Designing an antibody against a Tissierellia thioredoxin family protein

The target was a thioredoxin family protein from a Tissierellia bacterium, or possibly one domain of it.

Target sequence: MTYYYGNDCGVCAASRPRVQALADEYQVPMVLKFIEDNLAEAAQLLIFTVPAIVLRRGDKELHRQVRLIDFHQLELVLAKETA

Its site combined two largely helical stretches, one around E25 and Y26 and another running from H72 to the chain's end. Charged side chains lay there alongside the hydrophobic L76, A79 and A83.

The binder was an antibody Fv, numbered sequentially along each chain. All structures and binding effects described here were predicted by computer, not measured in a laboratory.

Starting design: VH: EVKLHQSGAELVNPGASVKISCKAPGYTGALGRIEWVKQRPGHGLEWIGEIFTRHGVTNYNEKFKDKATFTADTSSNTAYMQLSSLTSDDSAVYYCAKGLFLYWGQGTTVTVSS VL: DIELTQSPSSMYASLGERVTITCKASQDISKHLNWFQQKPGKSPKTLIYHASFLEDGVPSRFSGSGSGQDYSLIISSLEFEDMGIYYCLQNNNLPWTFGGGTKLELK

Here is the predicted structure of the unmutated complex.
């Protein structure tokens, strides 16, 4: 699972600990990426706002969320994909 | 899809305790948050509580906080519920569920003899 | 505690009929509502999660809708195998709570 964040992102800072806790609970690796250091990747994935979450299995995208994180939906997806 | 597997039926005396197990067999994936549910005839479904199996954090329904105790063993990927001081009111089918109730165990029948 | 009121508590319906079961929450639950089917002697089976998402392997005649406090489970064309008890559950606020159930019987 990749978590994209940016400069002066209060929502990114507020959401990050809870996203990390869910990833840890379901034993899903979490990678943090600063959006300005990953602009080519972000553009190719059509990530235009932060925070952004992309959950993948290999090259297959399973789920994404942007800006406001729905933690209930995130947990449902993590639970389904680790069943 | 992998189902949750619960331990077998229990016939027990009043005042005893039982420990029910809940396991996701066949895969080393995370259990995650496990929910526990009680069902008696005519009483529908009641939420007992939950455990975050990796972190060990628990939330109990106030009705059951002196009745049920949740534990987990991450090495065996197994969650447990212990019911203490059993009475006839504890005779029920007990379920575990995973993924915010997305997947359910087969149920464990507990019968408290008189 | 959030109360869930299911309606009706029981009903009779004919094969091929459109069936609607409702679940009303005592406060906004932000689509954090699941629907389950339980047949006699079986564990509950998830039909719908997050108000409207159909679980894998559930027939497409089942659908869910709603937001805020008002939610519905719809069976577009009733089949014999759809008989049983249907429950809603909210998992927006602790303690998690179930609706009282709706028993669906063949007319």

Step 1. Two heavy-chain mutations, L to R at position 31 and R to K at position 33, together gave a predicted loss. Heavy-chain L31 had made no stable contact, while R33 in the same loop, CDR-H1, had formed a salt bridge with target E75. The variant could not be placed confidently on the target. Lysine's shorter reach may have mattered, but so may the added charge at position 31. The starting design remained the current lead.

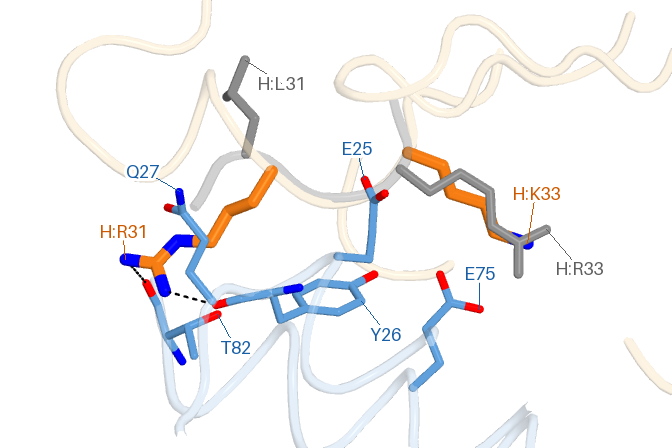
Heavy-chain L to R at position 31 and R to K at position 33 near target E25, Y26 and E75, with old side chains gray, new ones orange and target residues blue. These views use one predicted model apiece and draw its polar contacts as dashes; the text goes by what most predictions agree on, which may be fewer bonds.

Step 2. Changing heavy-chain Y to L at position 103, in CDR-H3, was predicted to be harmless. Tyrosine had rested against target A83, which leucine only grazed, and light-chain E55 lost its salt bridge to target K80. Heavy-chain K98 may have compensated by packing against target A79 and hydrogen bonding to the T82 backbone. The mutation was not kept.

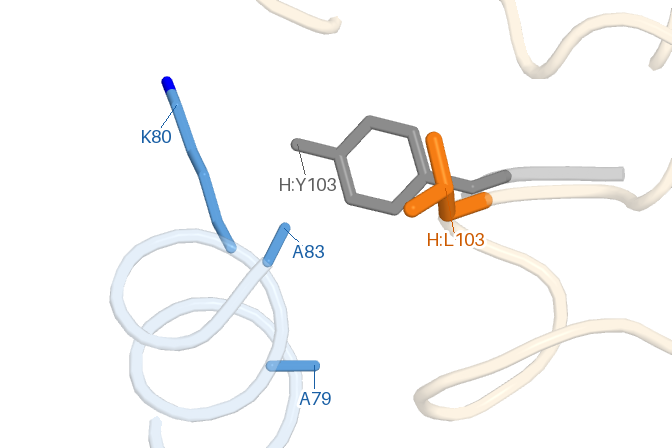
Heavy-chain Y to L at position 103, with target A79, K80 and A83.

Step 3. Light-chain D to G at position 56 left predicted affinity about unchanged. Glycine gave up this CDR-L2 residue's salt bridge to target K80 and made no lasting contact. Exposed ion pairs often contribute little because water competes for both charges, which may have applied here. The aspartate stayed.

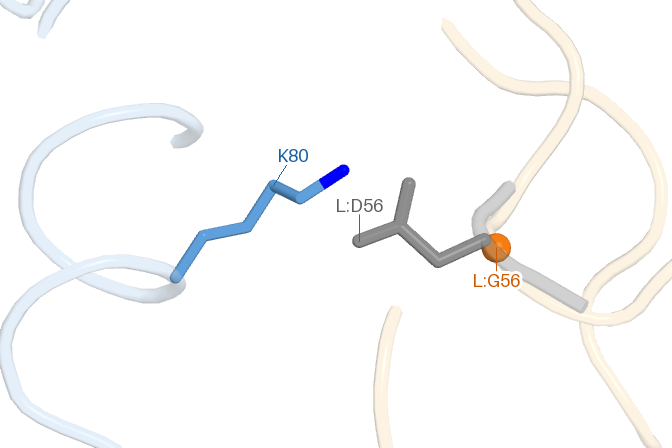
Light-chain D to G at position 56, with target K80.

Step 4. Light-chain H to Y at position 50, also in CDR-L2, was predicted to be neutral. Histidine had only brushed target D70 and H72. Tyrosine hydrogen bonded to D70, and light-chain N91 gained a backbone hydrogen bond to H72. The new bonds may merely have replaced bonds to water, and the mutation was set aside.

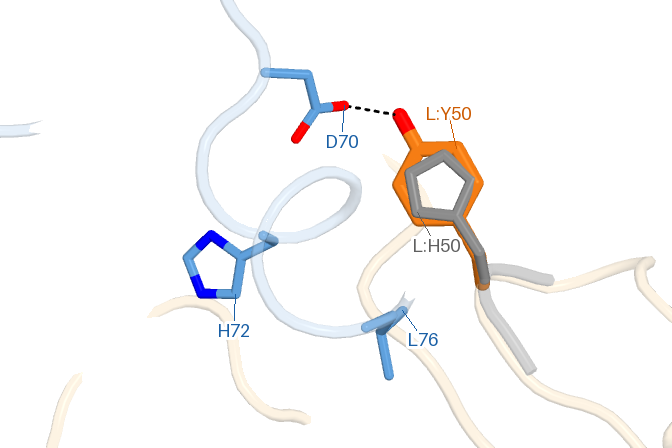
Light-chain H to Y at position 50, with target D70, H72 and L76.

Step 5. Replacing heavy-chain A with S at position 30, in CDR-H1, brought no clear predicted change. Serine retained alanine's packing against target Y26 and Q27, and added hydrogen bonds to the E25 backbone and, through a backbone group, to Q27. The extra bonding apparently offered no net benefit, so alanine was retained.

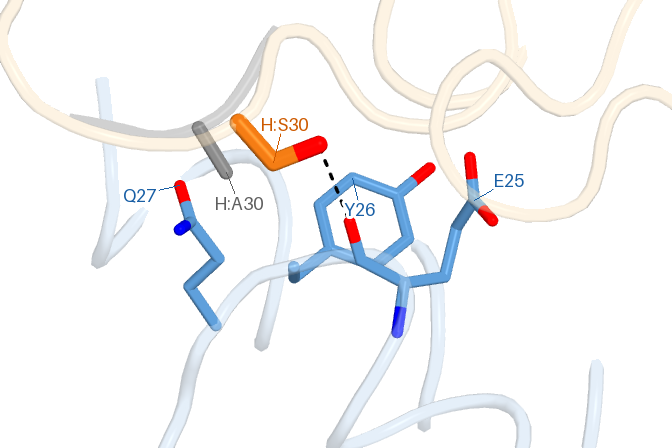
Heavy-chain A to S at position 30, with target E25, Y26 and Q27.

Step 6. Heavy-chain H to K at position 55, in CDR-H2, was predicted to be harmless. Histidine had lain against target D24 and E25, with a backbone hydrogen bond to E25. Lysine scarcely reached E25 and formed no salt bridge despite the nearby acids. This suggested that histidine's contacts were dispensable, but the current lead did not change.

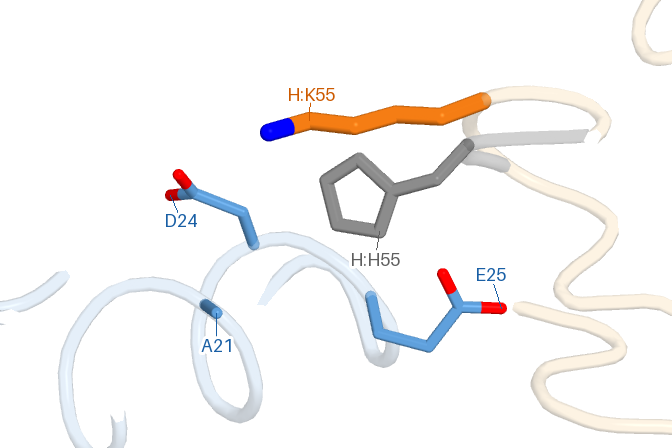
Heavy-chain H to K at position 55, with target A21, D24 and E25.

Step 7. Heavy-chain Y to I at position 27 and light-chain E to Q at position 55 were together expected to enhance affinity. In CDR-H1, tyrosine's faint contact with target A83 disappeared. In CDR-L2, glutamine replaced the salt bridge to target K80 with a hydrogen bond. Removing a charge beside light-chain D56 may have eased repulsion, but the contacts did not explain the result, and neither mutation was tested alone. Both entered the current lead.

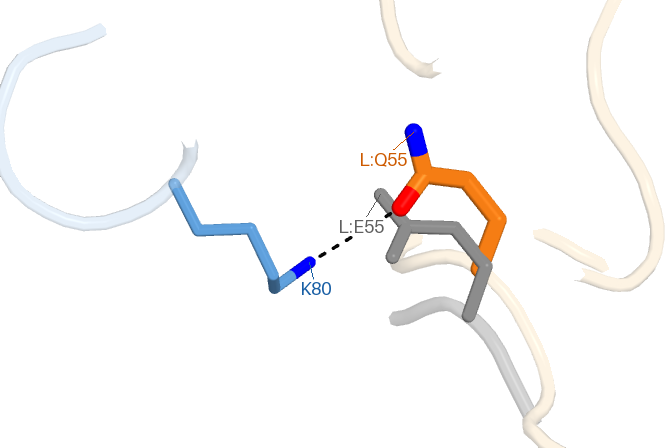
Light-chain E to Q at position 55, with target K80.

Step 8. The heavy-chain pair F to L at position 52 and H to S at position 55 produced a predicted gain. Leucine packed against target E25 as phenylalanine had. In the current lead, histidine had touched target A21, D24 and E25 and hydrogen bonded to E25 through both side chain and backbone; serine kept only the backbone bond. Smaller residues may have let CDR-H2 settle more comfortably, though their separate effects were unknown. Both were carried forward.

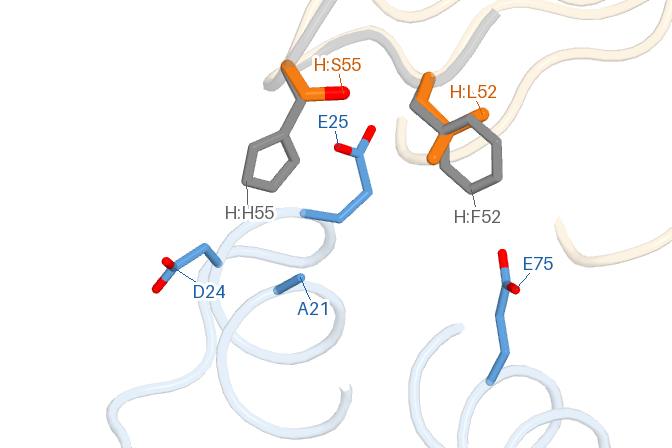
Heavy-chain F to L at position 52 and H to S at position 55, with target A21, D24, E25 and E75.

Step 9. Light-chain N to F at position 91, in CDR-L3, was predicted to be helpful. Asparagine had by now only a marginal contact with target H72. Phenylalanine packed against H72 and L76 and made a backbone hydrogen bond to H72. Heavy-chain R33 also gained packing against target E75, while light-chain H32 packed against and hydrogen bonded to target D70. The ring probably covered hydrophobic surface that the small amide had left open. This variant became the current lead.

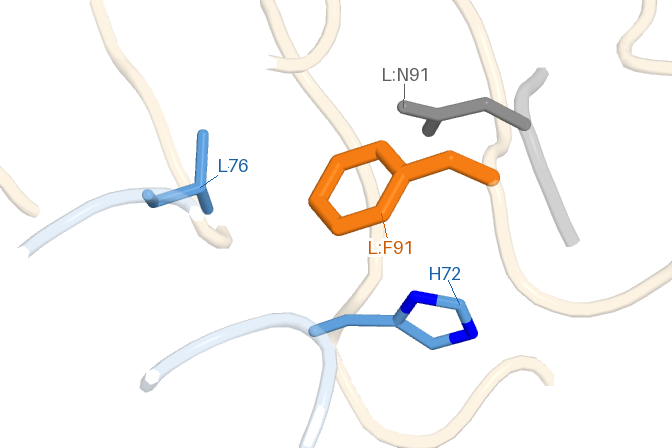
Light-chain N to F at position 91, with target H72 and L76.

Step 10. Heavy-chain R to H at position 33 caused a large predicted loss. Arginine had linked both target stretches, through a backbone hydrogen bond to Y26 and packing and a salt bridge with E75. Histidine still touched and hydrogen bonded to E75, but the salt bridge and Y26 bond vanished, as did heavy-chain S55's backbone bond to target E25. A short, mostly neutral ring seemed a poor substitute for arginine's reach and charge, and it was rejected.

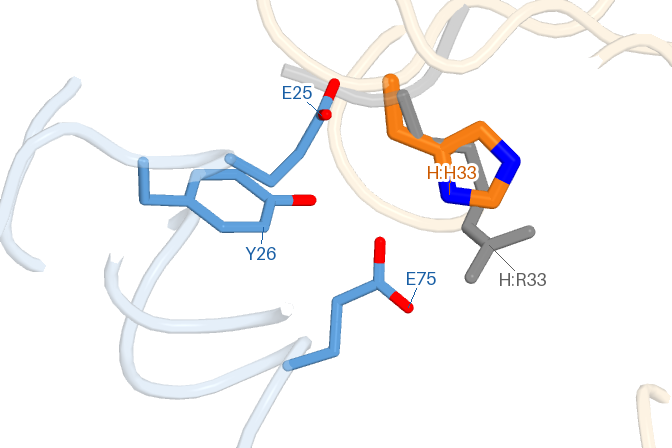
Heavy-chain R to H at position 33, with target E25, Y26 and E75.

Step 11. Heavy-chain L to K at position 102 was expected to reduce affinity sharply. This CDR-H3 leucine had packed against target L76 and K80, whereas the variant had no reliable modelled placement. A positive charge beside a hydrophobic residue and another lysine was plausibly unfavorable. Leucine stayed.

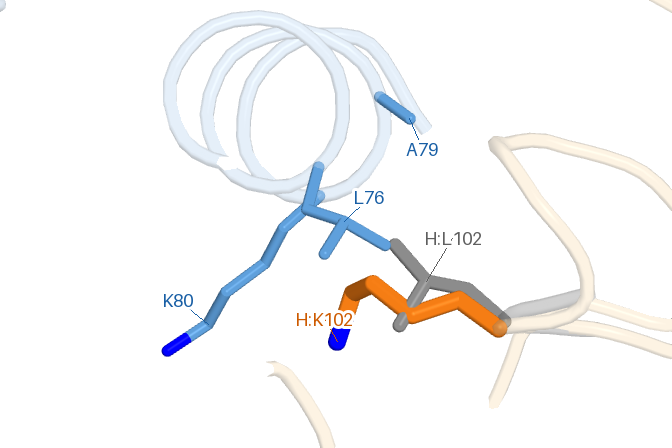
Heavy-chain L to K at position 102, with target L76, A79 and K80.

Step 12. Heavy-chain G to L at position 99, combined with L to F at position 102, was predicted to be very harmful. In CDR-H3, glycine had lightly touched target Y26, L76 and A79, and leucine had rested against L76 and K80. No trustworthy binding arrangement emerged for the variant. Either larger side chain could have crowded the interface, and both were discarded.

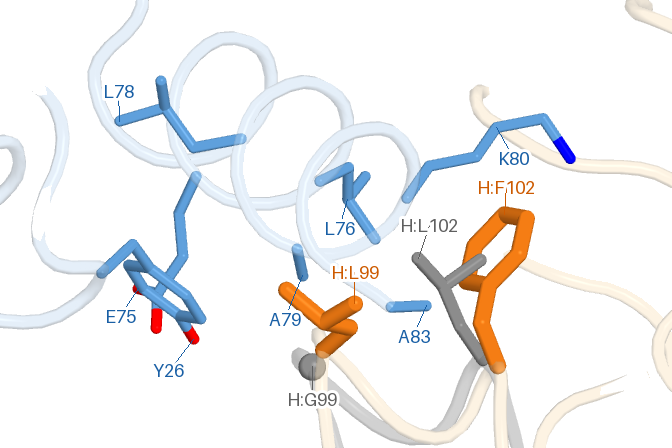
Heavy-chain G to L at position 99 and L to F at position 102, laid onto the earlier design's pose, with target Y26, L76, A79 and K80.

Step 13. Heavy-chain T to V at position 53 and G to A at position 99 led to a predicted loss. Valine preserved the CDR-H2 backbone hydrogen bond to target E25, and alanine skimmed target Y26, L76 and A79 as glycine had. However, heavy-chain Y103 lost its packing against target A83. Even a methyl group at position 99 may have disturbed CDR-H3, although removing threonine's hydroxyl could also have been responsible. Neither mutation was kept.

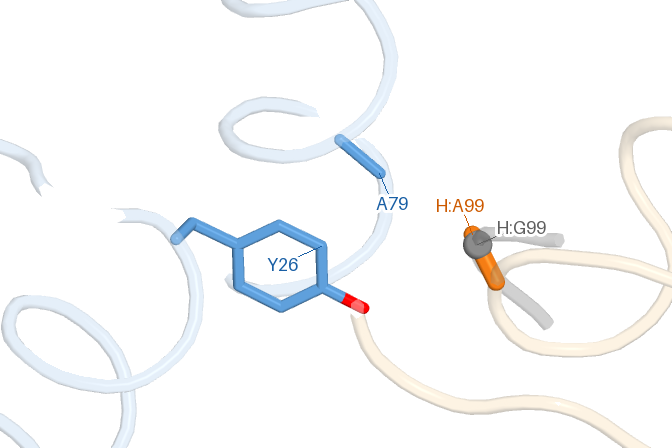
Heavy-chain G to A at position 99, with target Y26 and A79.

Step 14. Heavy-chain L to A at position 52 and Y to S at position 103 were together expected to reduce affinity greatly. Alanine still packed against target E25, but serine lost tyrosine's contact with A83, and light-chain Q55 lost its hydrogen bond to target K80. Since leucine had been tolerated at position 103, serine may have been too small or polar, though alanine may also have contributed. The current lead stood.

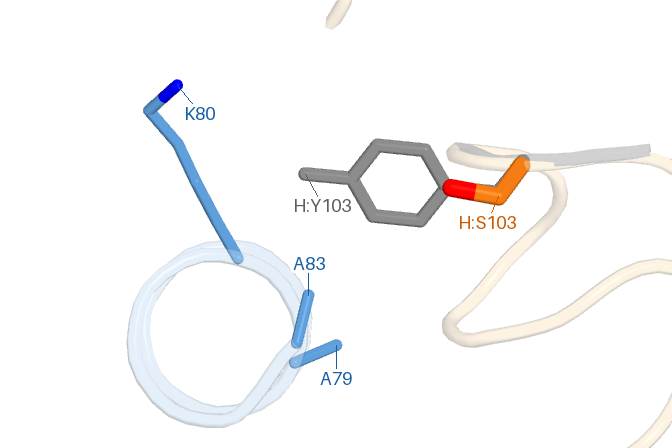
Heavy-chain Y to S at position 103, with target A79, K80 and A83.

Step 15. Heavy-chain L to Q at position 100, in CDR-H3, was predicted to be harmful. Leucine had packed against target H72, E75 and L76; glutamine lost H72 while retaining the others. Heavy-chain I27 gained packing against target A83, and light-chain N92 a backbone hydrogen bond to H72. These apparently did not repay the cost of placing a polar amide on a hydrophobic patch, and the mutation was dropped.

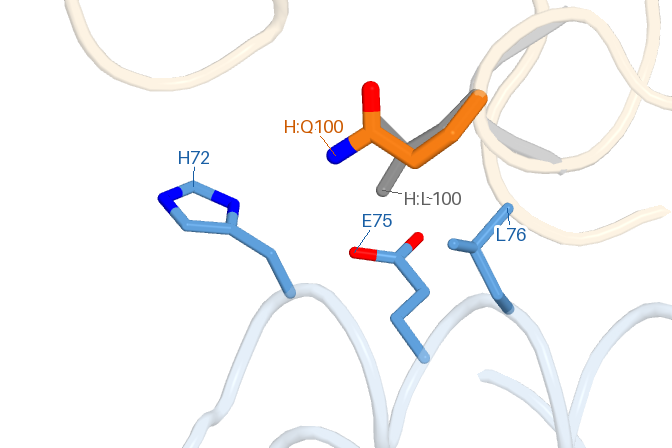
Heavy-chain L to Q at position 100, with target H72, E75 and L76.

The best design came from step 9 and carried heavy-chain I27, L52 and S55 with light-chain Q55 and F91. It showed a large predicted gain over the start, with a confidently modelled interface.

Final design: VH: EVKLHQSGAELVNPGASVKISCKAPGITGALGRIEWVKQRPGHGLEWIGEILTRSGVTNYNEKFKDKATFTADTSSNTAYMQLSSLTSDDSAVYYCAKGLFLYWGQGTTVTVSS VL: DIELTQSPSSMYASLGERVTITCKASQDISKHLNWFQQKPGKSPKTLIYHASFLQDGVPSRFSGSGSGQDYSLIISSLEFEDMGIYYCLQFNNLPWTFGGGTKLELK

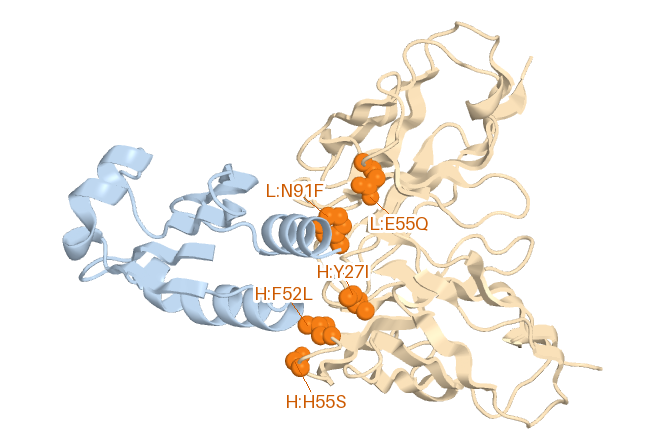
The final complex, with the target pale blue, the binder pale orange and side chains that differ from the start as orange spheres.

Overall, the predictions favored hydrophobic cover over target H72, L76 and K80, supplied by heavy-chain L100 and L102 and light-chain F91. They also favored a long, positively charged arginine at heavy-chain position 33, linking target E75 and Y26. Around target E25, heavy-chain positions 53 to 55 provided backbone hydrogen bonds, and L52 with S55 was preferred to the original ring-bearing pair. Target K80 did not appear to need both of its original light-chain salt bridges, and extra hydrogen bonds alone did not ensure a predicted gain.

The clearest mutations to avoid were histidine at heavy-chain position 33, glutamine at 100 and lysine at 102. Less certainly, because the evidence came from paired mutations, the predictions favored keeping heavy-chain G99 and T53, avoiding extra bulk at 102, and not shrinking positions 52 and 103 together.